The target was a SnoaL-like domain-containing protein from Nocardiaceae.

Target sequence: MSEITHADVVYGVQTAIAMYTQALDTGRTDDIVATFGAEATSEIDGVGTFQGHDALQEVYAGMVPTAPQRHLVGNIVITSWTAGEAAATSDLVFLLRGENGWAVQLLGRYEDVLVRDGDAWLFRSRKLSLTM

Starting nanobody, numbered sequentially along the chain: QVQLQESGGGLVQAGGSLRLSCAASGNTSSIFAMGWYRQAPGKEREFVASITVLGYTKYADSVKGRFTISRDNAKNTVYLQMNSLKPEDTAVYYCAVKTLERRNDPNGFGYWGQGTQVTVSS

The predicted pose of the binder on its target:
């Protein structure tokens, strides 16, 4: 079996980010929580810091969409990595569809640490900072 | 700086429904959260519900399952759908705004509307 490469890490990190993001935008709370390790932390600017699946379930249940929305995440950079752990930063553009069409609501930045669990990469920590 | 105008209050029988609206104007780009508080005669103003620009909603325990907060950010308007109304829901309902600068302040709701009366008869 080949060693884990940088490309494998990039793919795994990007997959975890995409799974989180699509689950959030479709109100699939259990799927959001499943992107986190059991003791992982999510820090959400203006909302709070939450650790462990029970706390994560509660906060993300309060974020179920009531209108069409998109979190678009890009500029994903792996800032450090090993075969078992990676740190990444990325940019967020959040769009909400209102009566007059789609509009950007906010910009933000994620700072993430992920750990490998079998064939998946799971968040150990995810921090969202809003851009002023 | 931010001005708030509530509407939709009125008189309704117990078990009925009302929908409150609150439109924000002025420096609306600074808004992080909009919410509703209420005050019955002789009581302190109490939190009812809020929604942030991230879509995070919070509800007071006394209204969970009966009230729903929603927003139209293009109109800078928040709505409170109030179902299964009870006489103890009778109060003046105030719209409130928390700005982005105060997003991490638990007491950061600093702009308030004039209020709209909701009266629930038994």

All structures and effects on binding described here were computed, not measured.

The first candidate carried V53F+L54T in the binder's CDR2, where V53 rested against target L106 and L54 against L106 and L128. The change seemed to hurt predicted binding badly. Both new residues still touched L106, but T54 did not reach L128. A shorter, more polar threonine may have covered these leucines poorly, though the bulk of F53 could also have been responsible.

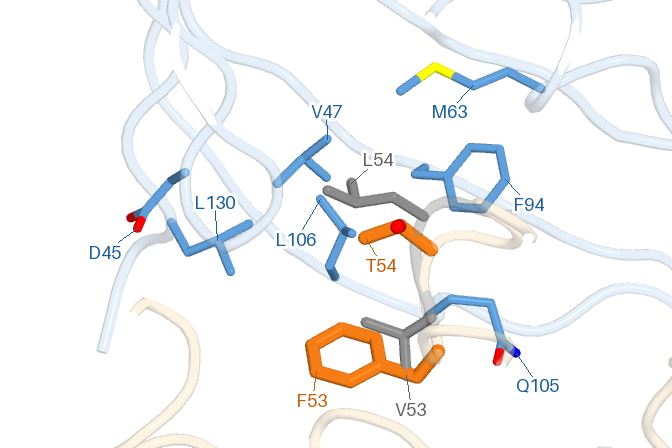
V53F+L54T near target L106 and L130, with old side chains gray, new ones orange and target residues blue. Only one of the repeated predictions is pictured each time, with dashes for its possible hydrogen bonds; the text goes by what most predictions agree on, which may be fewer bonds.

R103H replaced a CDR3 arginine that lay against target D45 and G46 and formed a salt bridge with D45. Against the reference, still the starting design, predicted binding was far weaker. The candidate could not be placed reliably on the target. Histidine is shorter and mostly neutral, so it probably could not maintain the charge pair.

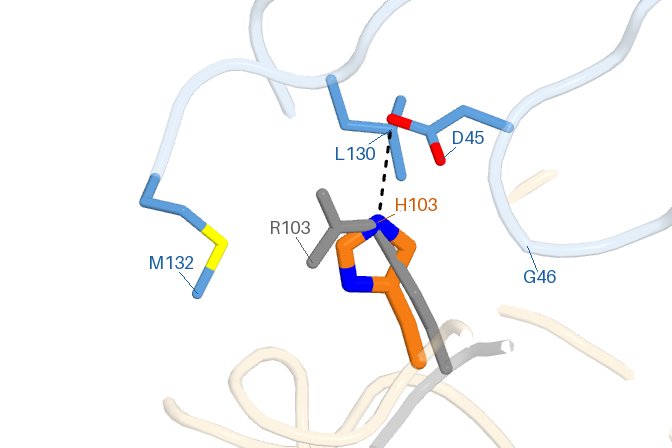
R103H beside target D45 and G46.

L100W+R103E altered the same arginine together with binder L100, which contacted target L130 and M132. This variant's modelled grip was far looser than before. No dependable binding geometry emerged. Glutamate would be expected to repel target D45, but the paired substitutions left the tryptophan's own effect unknown.

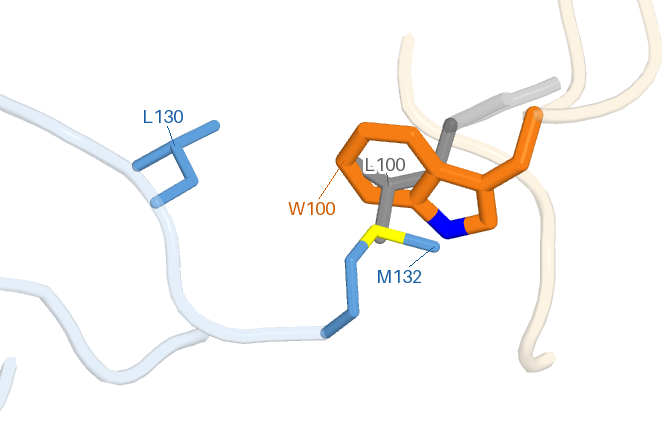
L100W, overlaid on the reference pose, near target L130 and M132.

In CDR1, F32R replaced a ring that sat against target G46 and L130. The change appeared to do great harm to predicted binding. The binder's position became uncertain, plausibly because a flexible, charged side chain made a poor cover for a glycine and a leucine.

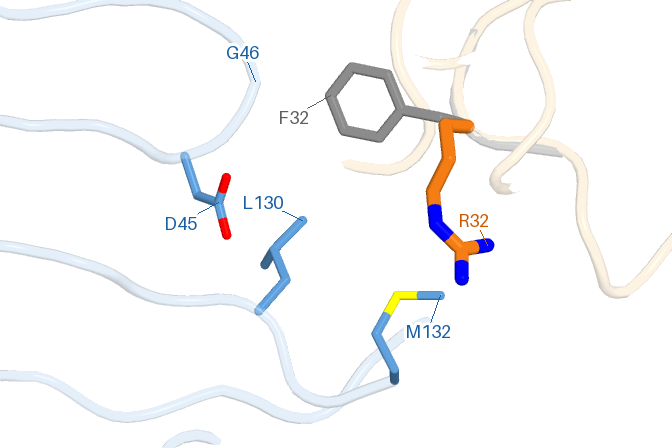
F32R, overlaid on the reference pose, near target G46 and L130.

E101F substituted a CDR3 glutamate that only grazed target M132. Compared with the reference, computed binding was much weaker. There was no trustworthy pose to inspect, and the marginal original contact did not explain so large a loss.

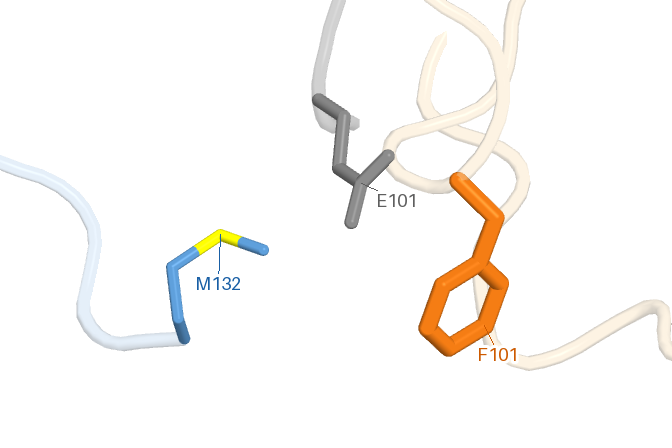
E101F, overlaid on the reference pose, with target M132.

Y56F removed the hydroxyl from a CDR2 tyrosine nestled among target V47, V59, G62 and M63. The variant's predicted grip was about as tight as before, and the reference kept its tyrosine. F56 lost the contact with G62 but retained the others, suggesting that this largely nonpolar patch depended on the ring more than on the hydroxyl.

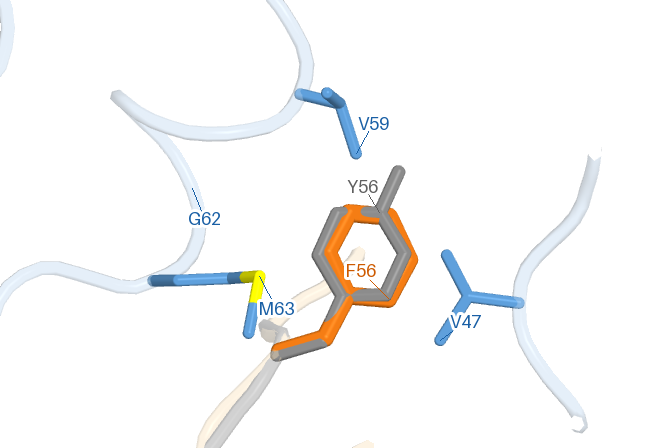
Y56F among target V47, V59, G62 and M63.

T28I changed a CDR1 residue that made no consistent contact with the target. The substitution seemed to do little to predicted binding and was not kept. Isoleucine also stayed clear of the target, so its added nonpolar surface presumably found no partner.

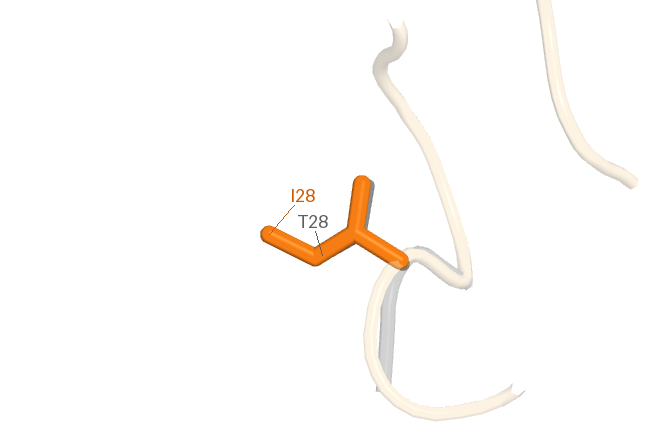
T28I, with no target residue near enough to be shown.

Y56F+N104Y combined the hydroxyl removal with a substitution in CDR3, where N104 hydrogen-bonded to target D45 and the backbone of G46. Relative to the reference, predicted binding was far weaker. F56 touched target I44, V47, V59 and M63, while Y104 still bonded to D45 but merely leaned on G46. Since Y56F alone had been neutral, N104Y was the likelier cause, perhaps through its bulk or the lost backbone hydrogen bond.

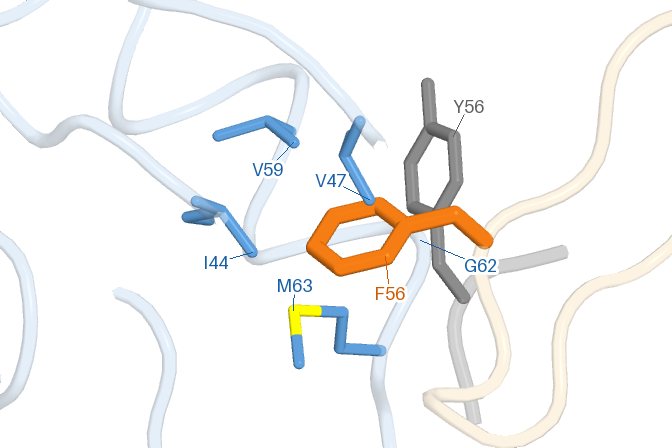
Y56F with target I44, V47, V59 and M63.

L100W was then tried alone, replacing the CDR3 leucine that lay on target L130 and M132. The variant's modelled grip was tighter than before, and it became the reference. W100 kept both contacts and added target T131, while binder L54 gained contact with L130. The broad indole ring probably covered this end of the target strand more fully. In hindsight, R103E was the likely source of the loss in L100W+R103E.

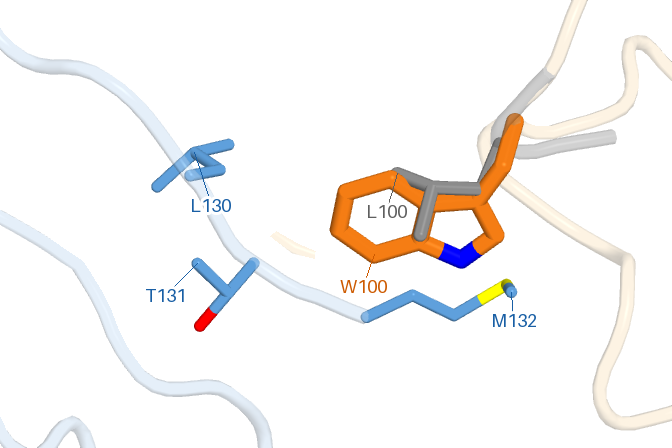
L100W beside target L130, T131 and M132.

With W100 in place, F32N exchanged the CDR1 ring on target G46 and L130 for a small amide. The change seemed to hurt predicted binding. N32 only brushed G46 and no longer reached L130. Binder L54 picked up a contact with target M63, but this apparently did not make up for the missing ring.

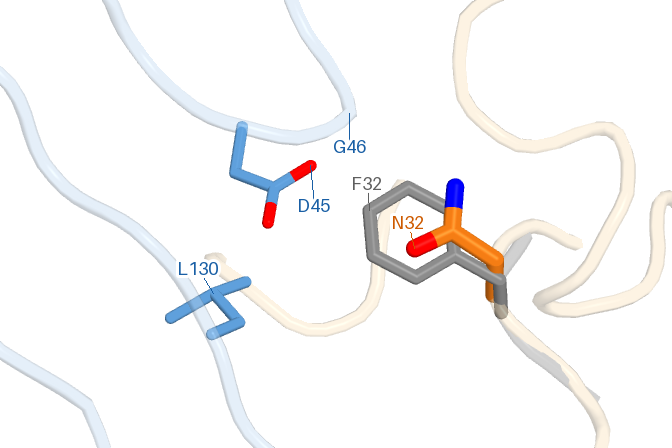
F32N near target D45, G46 and L130.

S29E introduced a negative charge at a CDR1 position in glancing contact with target M132. Against the reference, computed binding was roughly equivalent, and serine was retained. E29 remained just as peripheral, and methionine offered no opposite charge to pair with.

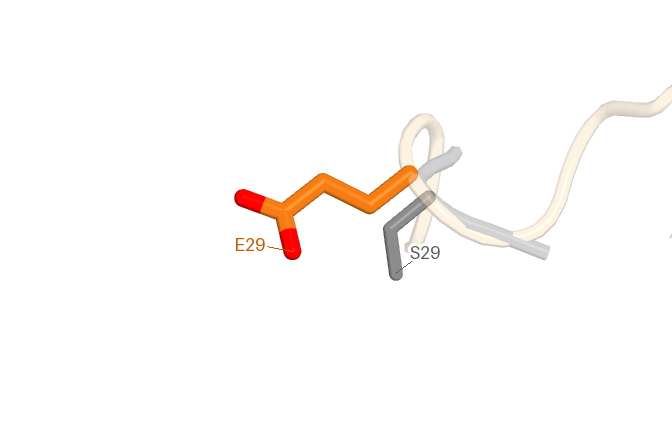
S29E, with no target residue within drawing range.

F32Q put a longer amide in place of the binder phenylalanine that covered target G46 and L130. This variant's predicted grip was much looser than before, and its placement was unresolved. Arginine, asparagine and glutamine had now all fared worse, which suggested a need for nonpolar surface that polar side chains of differing lengths did not meet.

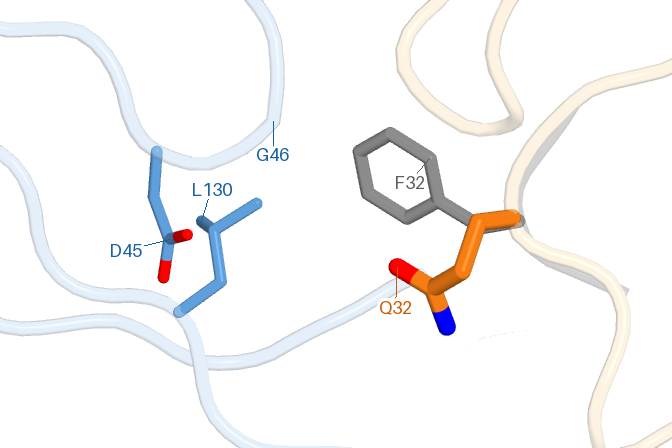
F32Q, overlaid on the reference pose, near target G46 and L130.

V53P+R103N changed both the CDR2 valine on target L106 and the CDR3 arginine paired with target D45. Together they appeared to damage predicted binding severely. No reliable complex was obtained. Asparagine cannot form a salt bridge and proline may have distorted CDR2, but their effects could not be separated.

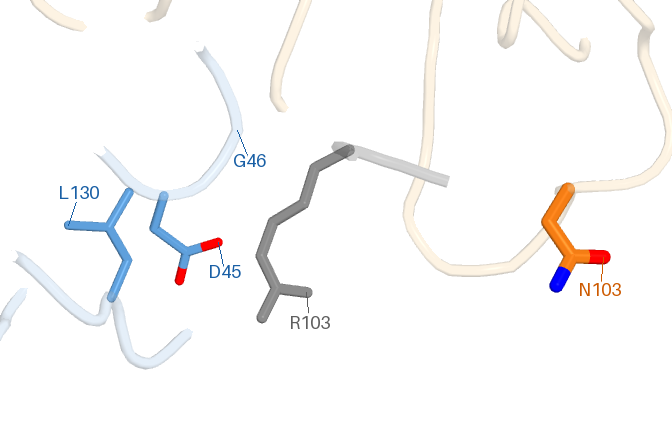
R103N, overlaid on the reference pose, near target D45 and G46.

The next candidate carried T57R+F109W. In CDR2, T57 hydrogen-bonded to the backbone of target G62, whereas F109 in CDR3 had no lasting target contact. Compared with the reference, predicted binding was stronger, and both substitutions were carried forward. R57 preserved the main-chain bond to G62 and reached the backbone of target V64, although a salt bridge between binder K75 and target E99 disappeared. Arginine's longer reach was a plausible explanation, but W109, while still off the interface, could have contributed indirectly.

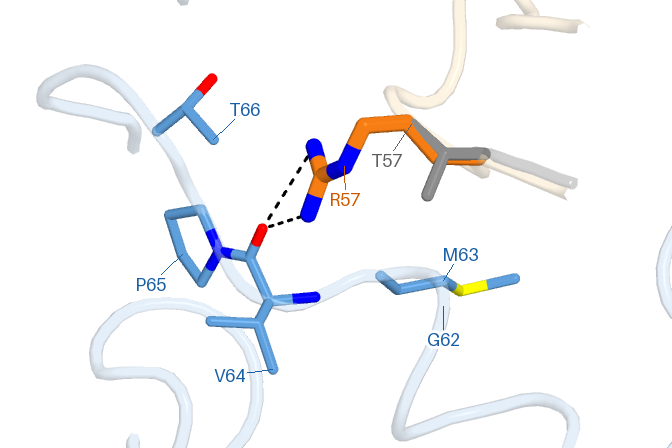
T57R alongside target G62, V64 and T66.

T52N altered a CDR2 threonine that did not steadily engage the target. The variant's modelled grip was tighter than before, making it the new reference. N52 made only faint contact with target G46 and V47. That hardly accounted for the gain, which may have involved a subtle adjustment of the loop.

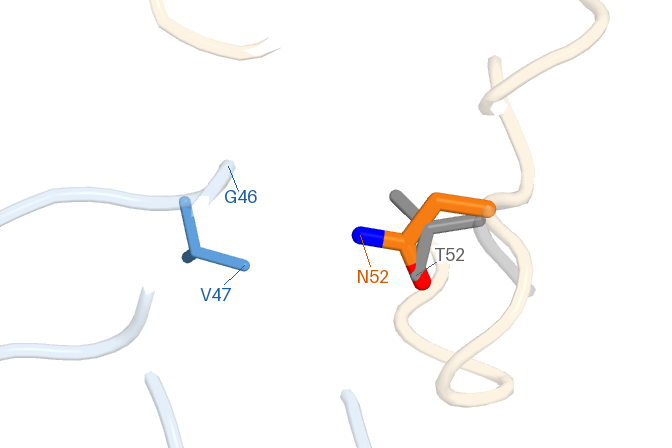
T52N near target G46 and V47.

W100Q replaced the CDR3 tryptophan, which by then touched target L106 as well as L130, T131 and M132. The change seemed to hurt predicted binding and was discarded. Q100 retained only M132, consistent with a large hydrophobic ring spanning this surface better than a narrow polar side chain.

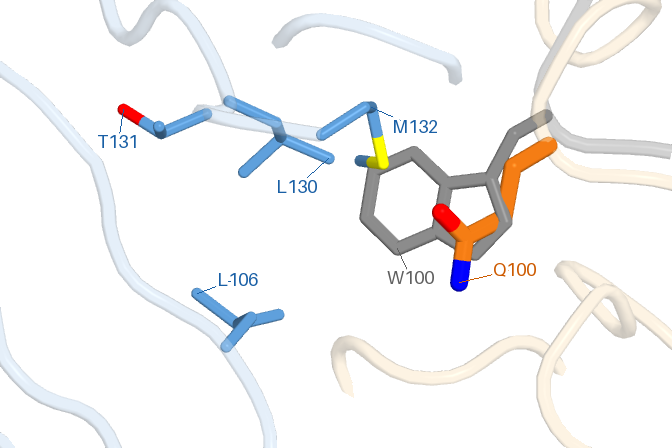
W100Q with target L106, L130, T131 and M132.

The best design overall carried T52N+T57R+L100W+F109W. It was predicted to bind far better than the starting nanobody, and its interface was modelled with confidence.

Final sequence: QVQLQESGGGLVQAGGSLRLSCAASGNTSSIFAMGWYRQAPGKEREFVASINVLGYRKYADSVKGRFTISRDNAKNTVYLQMNSLKPEDTAVYYCAVKTWERRNDPNGWGYWGQGTQVTVSS

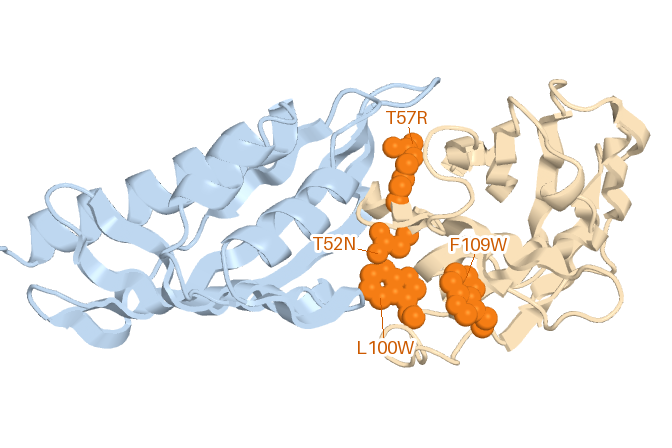
The final complex, with the target pale blue, the binder pale orange and side chains that differ from the start as orange spheres.

The predictions favored a binder that covered the target's hydrophobic strand residues with nonpolar side chains. Tryptophan at binder position 100, spread over target L106 and L130 through M132, did better than leucine or glutamine. Phenylalanine at 32 suited target G46 and L130, while binder V53 and L54 supplied aliphatic contact with L106. At position 56, either tyrosine or phenylalanine served against target V47, V59 and M63.

Around these contacts, the predictions favored specific polar partners: a long, positive side chain at binder 103 for target D45, and a compact amide at 104 to bond with D45 and the G46 backbone. Asparagine was preferred to threonine at 52, for unclear reasons. Binder R57, favored in combination with W109, bonded to target G62 and T66 in the final model, and framework N73, never varied, bonded to target Q105.

The substitutions to avoid, by the same predictions, were polar residues at binder 32 or 100, loss of the arginine at 103, phenylalanine at 101 and probably tyrosine at 104. Changes at 53 and 54 also called for caution, although they were tested only in combinations, and those tried at the peripheral positions 28 and 29 offered no predicted benefit.